# Recognition of an ArnR1-like winged helix domain by a nanobody

The target was an ArnR1-like winged helix-turn-helix domain-containing protein from the TACK group, represented by this sequence: MTLLKSHIRILKELVNKGEKGVTASKLVSKREYRVKVIKFLESEGLVKVSYSGGGMRVYATERAKKLLERIEKERPELLVNS

The starting binder was a nanobody (VHH) of 118 residues: QVQLQESGGGLVQPGGSLRLSCIASGRTSSISFYGWFRQVPGKERTFVSGIRVSDGNTYYVNSVKGRFTISRDRAKNTVYLQMNSLKPEDTAVYYCAARLSSNLATYWGQGTQVTVSS

Backbone model:
């Protein structure tokens, strides 16, 4: 599986927010891209989603946390945001 | 919270050398990784070299291995990029980047121009 820089940025933010999660619109501002990116990450087991109050809230999984730890060890340059 | 200032860029002939410096100030104790990136007009910023603070491990893009050396002076909060055997394709604006230990934020300097031309 190859992750885009935008995927890594999203996962970093989600891991930082922990149990609170982040609304999908704050993670991806462009609506047409938002669903595609979140569904991809969900299909890879990297995020979970919940629906309430008319919005989609996104959470990092334990798999995402472990992936970021591996990237920090092996390819730390990928964790630098542009 | 963190400010970065690059210096050391300039005009140099092919085969020449330059040494870039990046001075970090502010809340520098939580920085976990320093990187050098470069950008050519019309293209996105690309990775050049980096150093991990915890163990001092260094990282290089293949095109600069053996020519560029990253180092860090902990006492001066300064990261250096020694650039030897410079080629015209190394011409770019070079940026220093710092990433905090929690992966929450990345800080960038203003950039310094490196021009390799005869």
């Amino acid at each position: 599986m190859t992750l885009l820089k935008s995927h890594i940025r999203i996962l970093k933010e989600l891991v930082n927010k922990g149990e609170k999660g982040v609304t999908a619109s704050k993670l991806v501002s462009k609506r047409e891209y938002r669903v595609k990116v979140i569904k991809f990450l969900e299909s890879e087991g990297l995020v979970k989603v919940s629906y309430s109050g008319g919005g989609m809230r996104v959470y990092a999984t334990e798999r995402a946390k472990k992936l970021l730890e591996r990237i920090e060890k092996e390819r730390p340059e990928l964790l630098v945001n542009s | 919270q963190v400010q970065l200032q690059e210096s050391g860029g300039g005009l140099v002939q092919p085969g020449g050398s330059l040494r870039l410096s990046c001075i970090a100030s502010g809340r520098t104790s939580s920085i976990s990784f320093y990187g050098w990136f470069r950008q050519v007009p019309g293209k996105e910023r690309t990775f050049v070299s980096g150093i991990r603070v915890s163990d001092g491990n260094t990282y290089y893009v293949n095109s600069v291995k053996g020519r560029f050396t990253i180092s860090r002076d902990r006492a001066k909060n300064t990261v250096y990029l020694q650039m030897n055997s410079l080629k015209p394709e190394d011409t770019a604006v070079y940026y220093c980047a710092a990433r905090l230990s929690s992966n929450l934020a990345t800080y960038w300097g203003q950039g310094t121009q490196v021009t390799v031309s005869s």

All structures and outcomes below were computed rather than measured, and real binding may differ. Numbering runs sequentially along each chain and follows no antibody scheme.

The site lay near the target's C-terminus, where a helical stretch gave way to a loop. Binder F33, in CDR1, rested against target P76, E77 and V80. From CDR2, R52 hydrogen-bonded to the backbone of target E72 and K73, and Y59 lay against target P76. In CDR3, R99 formed a salt bridge with target E72 and touched L79 and V80. The binder's framework also took part, with F37 meeting target V80 and F47 meeting E77. Both T106 of CDR3 and framework W108 contacted target V80 and N81 and hydrogen-bonded to the N81 backbone.

In each round, a script made substitutions in the parent, the best design up to that point, and the variant was compared with it.

## Round 1: N103A+L104Y

With N103A+L104Y in CDR3, predicted affinity was higher, and the variant became the parent. Neither original residue had kept steady contact with the target. A103 only grazed target N16, but Y104 lay against K12 and L79 and made a backbone hydrogen bond to N81. An aromatic ring suits both leucine and the aliphatic stem of lysine, although this round could not divide the credit between the substitutions.

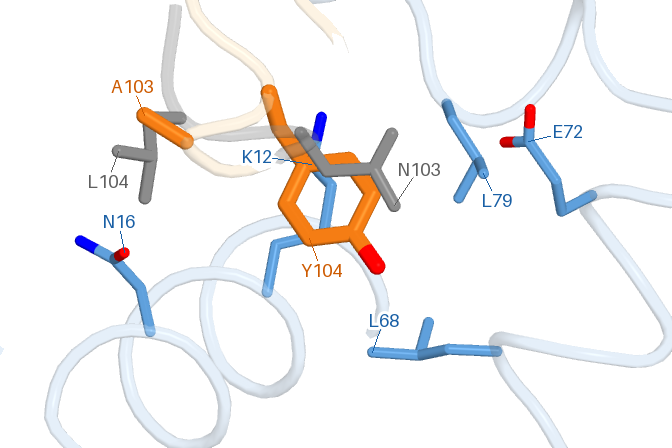
N103A+L104Y near target K12, N16 and L79, with old side chains gray, new ones orange and target residues blue. In every panel, a dashed line is a polar contact in that particular model; the text follows the consensus of the predictions, so the two can differ.

## Round 2: F33Q

F33Q greatly reduced predicted binding. The phenylalanine had covered target P76, E77 and V80, and with glutamine the binder could not be placed reliably. A flexible, polar amide was probably a poor partner for the nonpolar surfaces of proline and valine.

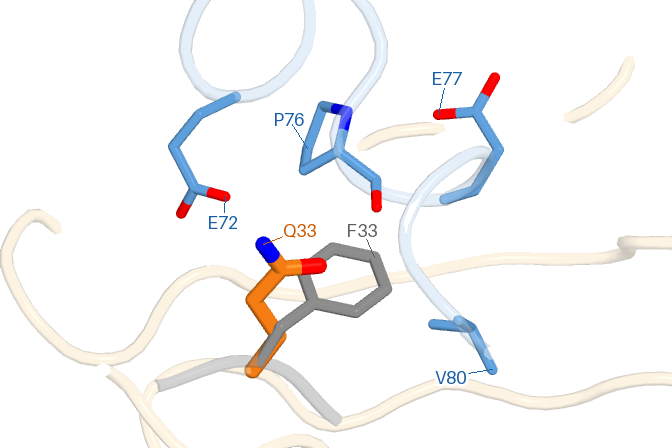
F33Q overlaid on the parent's pose, with target P76, E77 and V80.

## Round 3: R52K

Predicted binding was essentially unchanged by R52K in CDR2, and the parent was kept. Arginine had hydrogen-bonded to the backbone of target E72 and K73. Lysine retained the bond to E72 and also leaned against that residue, suggesting that another long, cationic donor could do much the same job.

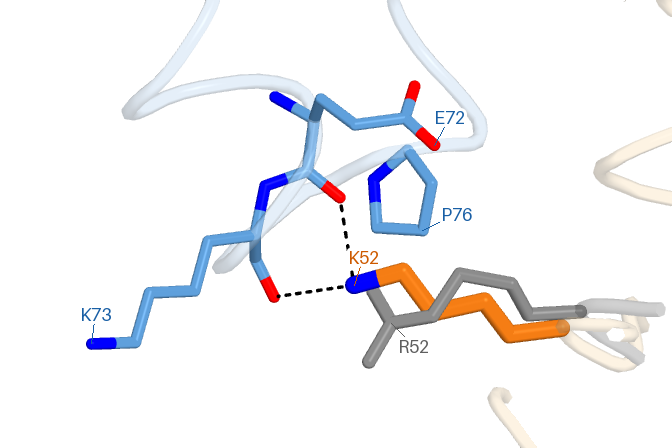
R52K beside target E72, K73 and P76.

## Round 4: F33T+T106N

The predicted effect of F33T+T106N was strongly negative. No dependable pose emerged to show what became of the parent's contacts with target P76, E77, V80 and N81. Loss of the binder's ring at 33 was a plausible cause, given round 2, but the asparagine at 106 may have contributed.

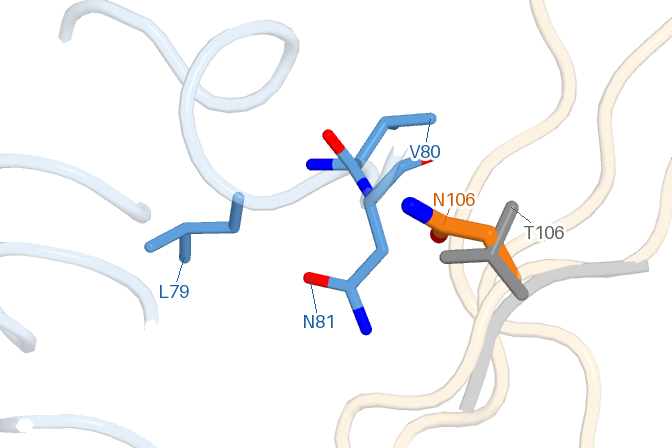
T106N superimposed on the parent's pose, near target L79, V80 and N81.

## Round 5: R52Y

The R52Y variant was expected to be a much weaker binder. Its position on the target was uncertain. Unlike arginine and lysine, tyrosine is uncharged and carries a rigid ring, so it may have been unable to present a donor to the target backbone around E72.

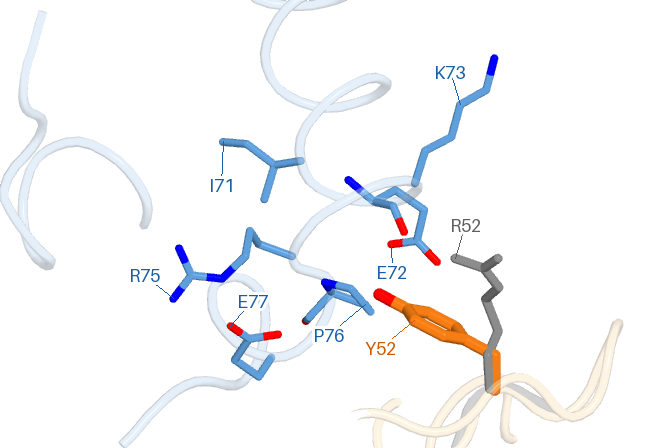
R52Y laid onto the parent's pose, with target E72, K73 and P76.

## Round 6: F33W+A103T

Predicted affinity was lower with F33W+A103T. Binder W33 still covered target P76, E77 and V80, and T103, like alanine, only brushed N16. The losses lay elsewhere: binder Y104 and T106 gave up their hydrogen bonds to target N81, and T106 no longer rested against it. Added bulk at either substituted position may have shifted the fit.

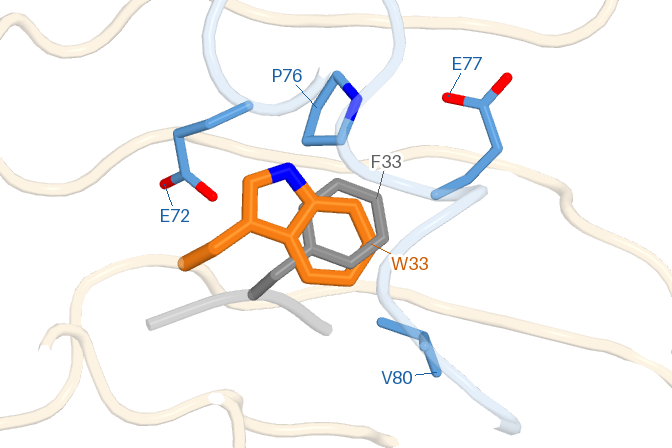
F33W with target P76, E77 and V80.

## Round 7: F33R+Y104I

F33R+Y104I was far inferior by the score. The pair removed the binder's rings from both the target patch around P76 and the surface of K12 and L79. Without a reliable model of the complex, the loss could not be traced to either change.

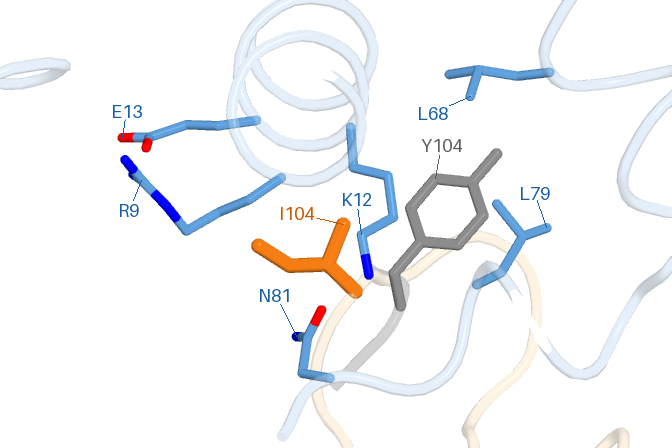
Y104I overlaid on the parent's pose, near target K12, L68 and L79.

## Round 8: T106E

T106E in CDR3 improved predicted binding and was carried forward. Like threonine, glutamate touched target V80 and hydrogen-bonded to the N81 backbone, but it also formed a salt bridge with K12. The longer, negatively charged side chain thus appeared to supply a partner that this lysine had lacked.

Contacts around target N81 were also redistributed. Binder Y104 and W108 lost their hydrogen bonds to it, while framework R45 formed new ones and F37 came into contact with it.

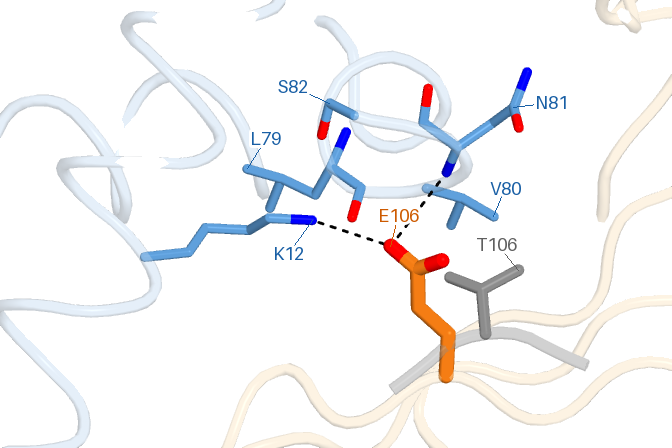
T106E among target K12, V80 and N81.

## Round 9: Y104I

On its own, Y104I had a negative predicted effect. In the current parent, the tyrosine spanned target K12, L68 and L79, whereas isoleucine settled against N16. The shorter, branched side chain apparently could not cover the same surface, despite being hydrophobic.

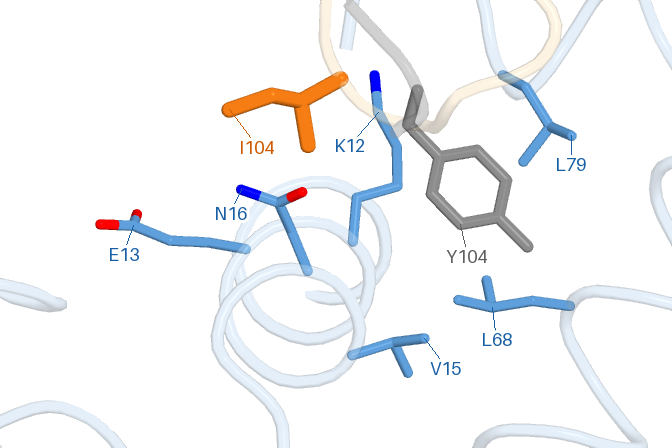
Y104I with target K12, N16, L68 and L79.

## Round 10: A97I+E106I

Predicted affinity was much lower after A97I+E106I, both in CDR3. The complex could not be modelled with confidence. Isoleucine at 106 removed the charge that had paired with target K12, and at 97 it added bulk where alanine had just reached V80. The lost salt bridge, crowding or both could have been responsible.

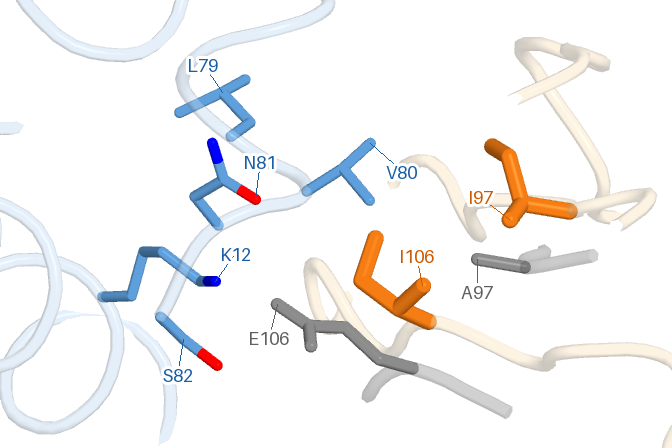
A97I+E106I near target K12, V80 and N81.

## Round 11: Y104W+E106K

Y104W+E106K sharply reduced predicted binding. No trustworthy pose was obtained. Lysine at binder position 106 would have put a positive charge beside target K12, turning attraction into repulsion. Tryptophan at 104 was never tested alone, so its fit to that surface remained unknown.

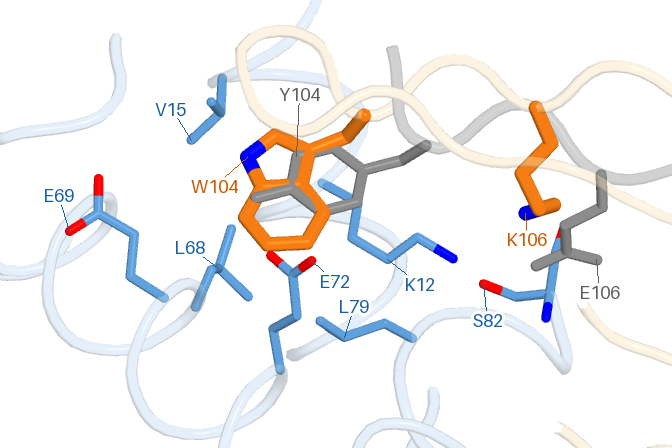
Y104W+E106K with target K12, L68 and L79.

## Round 12: F33V+A103V

F33V+A103V was expected to give a far weaker binder. The variant had no well-defined placement on the target. Valine kept position 33 nonpolar but may have been too small to span target P76, E77 and V80, and branching at 103 may separately have constrained CDR3.

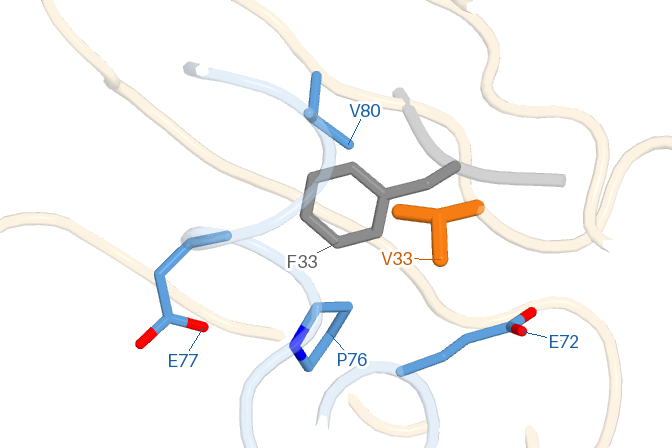
F33V beside target P76, E77 and V80.

## Round 13: Y104L

Y104L, which restored the starting residue, lowered predicted affinity. Leucine touched target K12 and N16 but not L68 or L79. In addition, binder E106 lost its salt bridge with K12, and binder R45 lost a hydrogen bond to N81. The reversion showed that tyrosine contributed in this parent, perhaps partly by holding K12 in position for the glutamate.

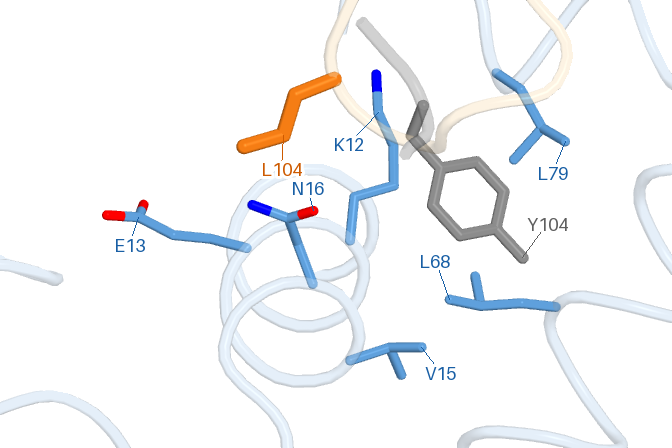
Y104L among target K12, N16, L68 and L79.

## Round 14: S102Q+A103G

S102Q+A103G in CDR3 was superior by the score and became the new parent. Binder position 102 made no lasting target contact as either serine or glutamine. At 103, alanine had only grazed target N16, whereas glycine formed a backbone hydrogen bond to it. Glycine's wider range of backbone angles may have allowed this approach, though an indirect contribution from Q102 could not be excluded.

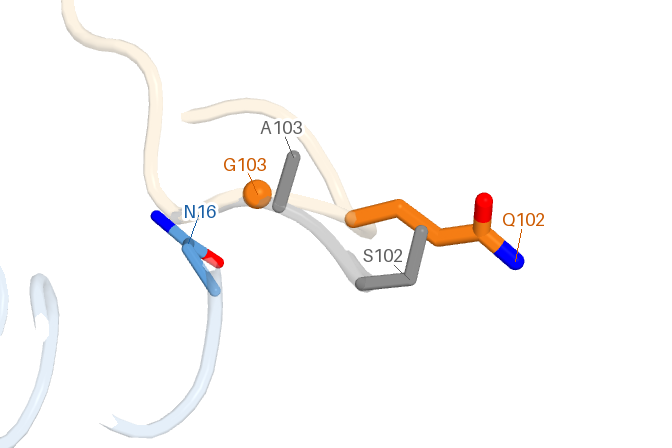
S102Q+A103G with target N16.

## Round 15: F33R

The predicted effect of F33R alone was strongly negative. Although target E77 offered a possible charge partner, no reliable pose resulted. The patch that E77 formed with P76 and V80 seemed to favor a nonpolar ring over a complementary charge.

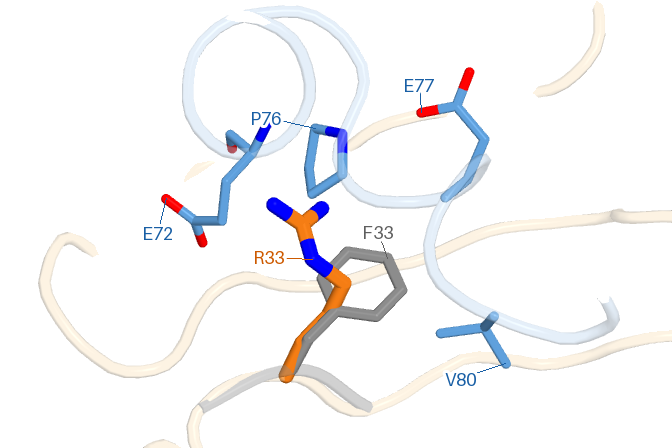
F33R superimposed on the parent's pose, with target E72, P76, E77 and V80.

## Round 16: F33R+Y104I

Repeated in the current parent, F33R+Y104I again gave much lower predicted affinity. The binding geometry was unresolved, as in round 7. Each substitution had by now been unfavorable alone, and the intervening gains in CDR3 did not offset the loss of both rings.

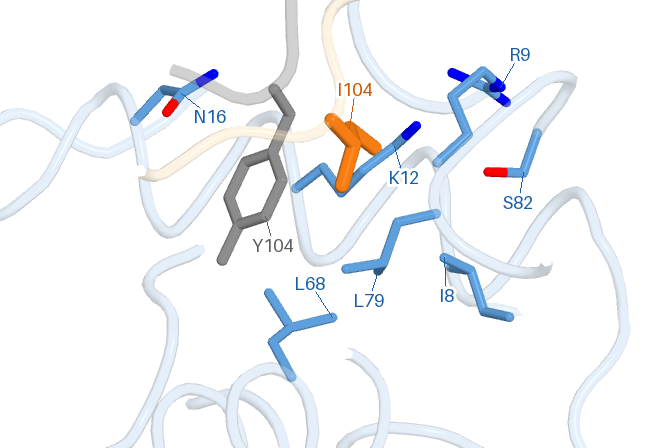
Y104I laid onto the parent's pose, near target K12, N16, L68 and L79.

## Round 17: Y59K+Y104D

Predicted binding was greatly reduced by Y59K+Y104D. Binder position 59 exchanged contact with target P76 for a hydrogen bond to the E74 backbone. D104 formed a salt bridge with target K12 but left L68 and L79 uncovered.

Elsewhere, binder R99 and S101 gained packing against target E72, but R99 also came close to the like-charged K12. Hydrogen bonds from binder R52 to E72 and from G103 to N16 disappeared. The new polar contacts apparently could not repay the loss of aromatic packing and the accompanying rearrangement.

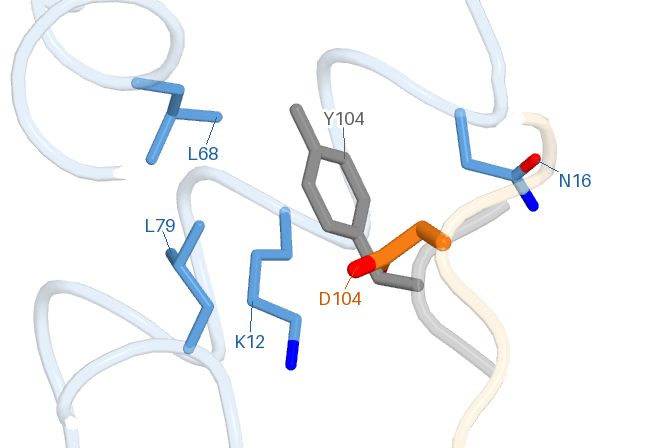
Y104D beside target K12, N16, L68 and L79.

## Round 18: F33Y+G103S

F33Y+G103S was far inferior to the parent by the score. Binder Y33 still lay against target P76, E77 and V80, while S103 only skimmed N16 and lacked glycine's hydrogen bond. These modest differences did not fully explain so large a loss. A poorly accommodated hydroxyl at 33 and a less flexible loop were both possible causes.

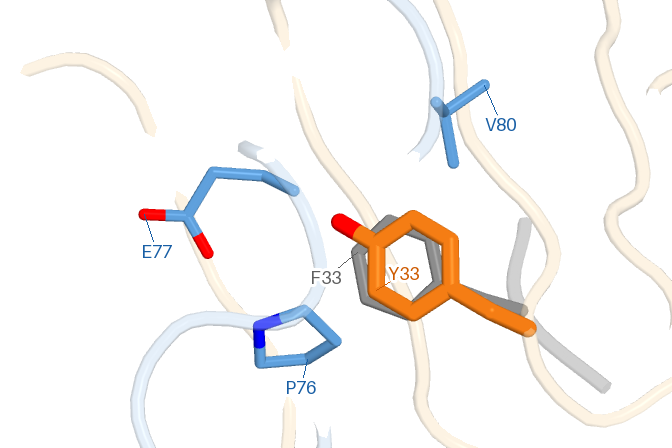
F33Y with target P76, E77 and V80.

## The final design

The best design came from round 14 and carried S102Q+N103G+L104Y+T106E relative to the start: QVQLQESGGGLVQPGGSLRLSCIASGRTSSISFYGWFRQVPGKERTFVSGIRVSDGNTYYVNSVKGRFTISRDRAKNTVYLQMNSLKPEDTAVYYCAARLSQGYAEYWGQGTQVTVSS

Its predicted affinity was much higher than that of the starting nanobody, and its interface was modelled with confidence. All retained substitutions lay in CDR3, which now reached target K12, N16 and L68 as well as the original site. The binder's framework E44 also formed a salt bridge with target K5.

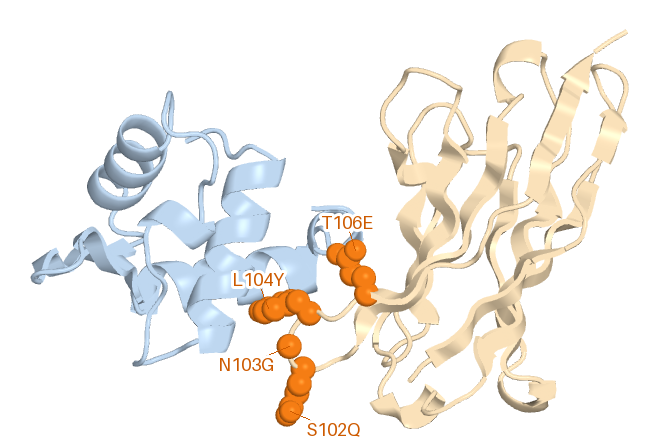
The final complex, with the target pale blue, the binder pale orange and side chains that differ from the start as orange spheres.

## What the target wants from a binder

The predictions favored aromatic cover of two target surfaces: binder F33 over P76, E77 and V80, and binder Y104 over K12, L68 and L79. Every variant that replaced either ring fared worse, although alternative aromatics were tried only alongside other substitutions. Around these rings, the preferred binder had glutamate at 106 to pair with target K12, arginine or lysine at 52 to reach the E72 backbone, and glycine at 103, tested together with Q102, to approach N16. Binder F37, E44, R45, F47, R99 and W108 also contributed contacts but were never varied, and Y59 was changed only in a pair.

The predictions argued against polar or charged replacements for F33, aliphatic side chains at 104 and tyrosine at 52. On the weaker evidence of paired substitutions, they also disfavored removing or reversing the charge at 106, enlarging 97 or 103, and trading aromatic packing for an extra salt bridge or hydrogen bond.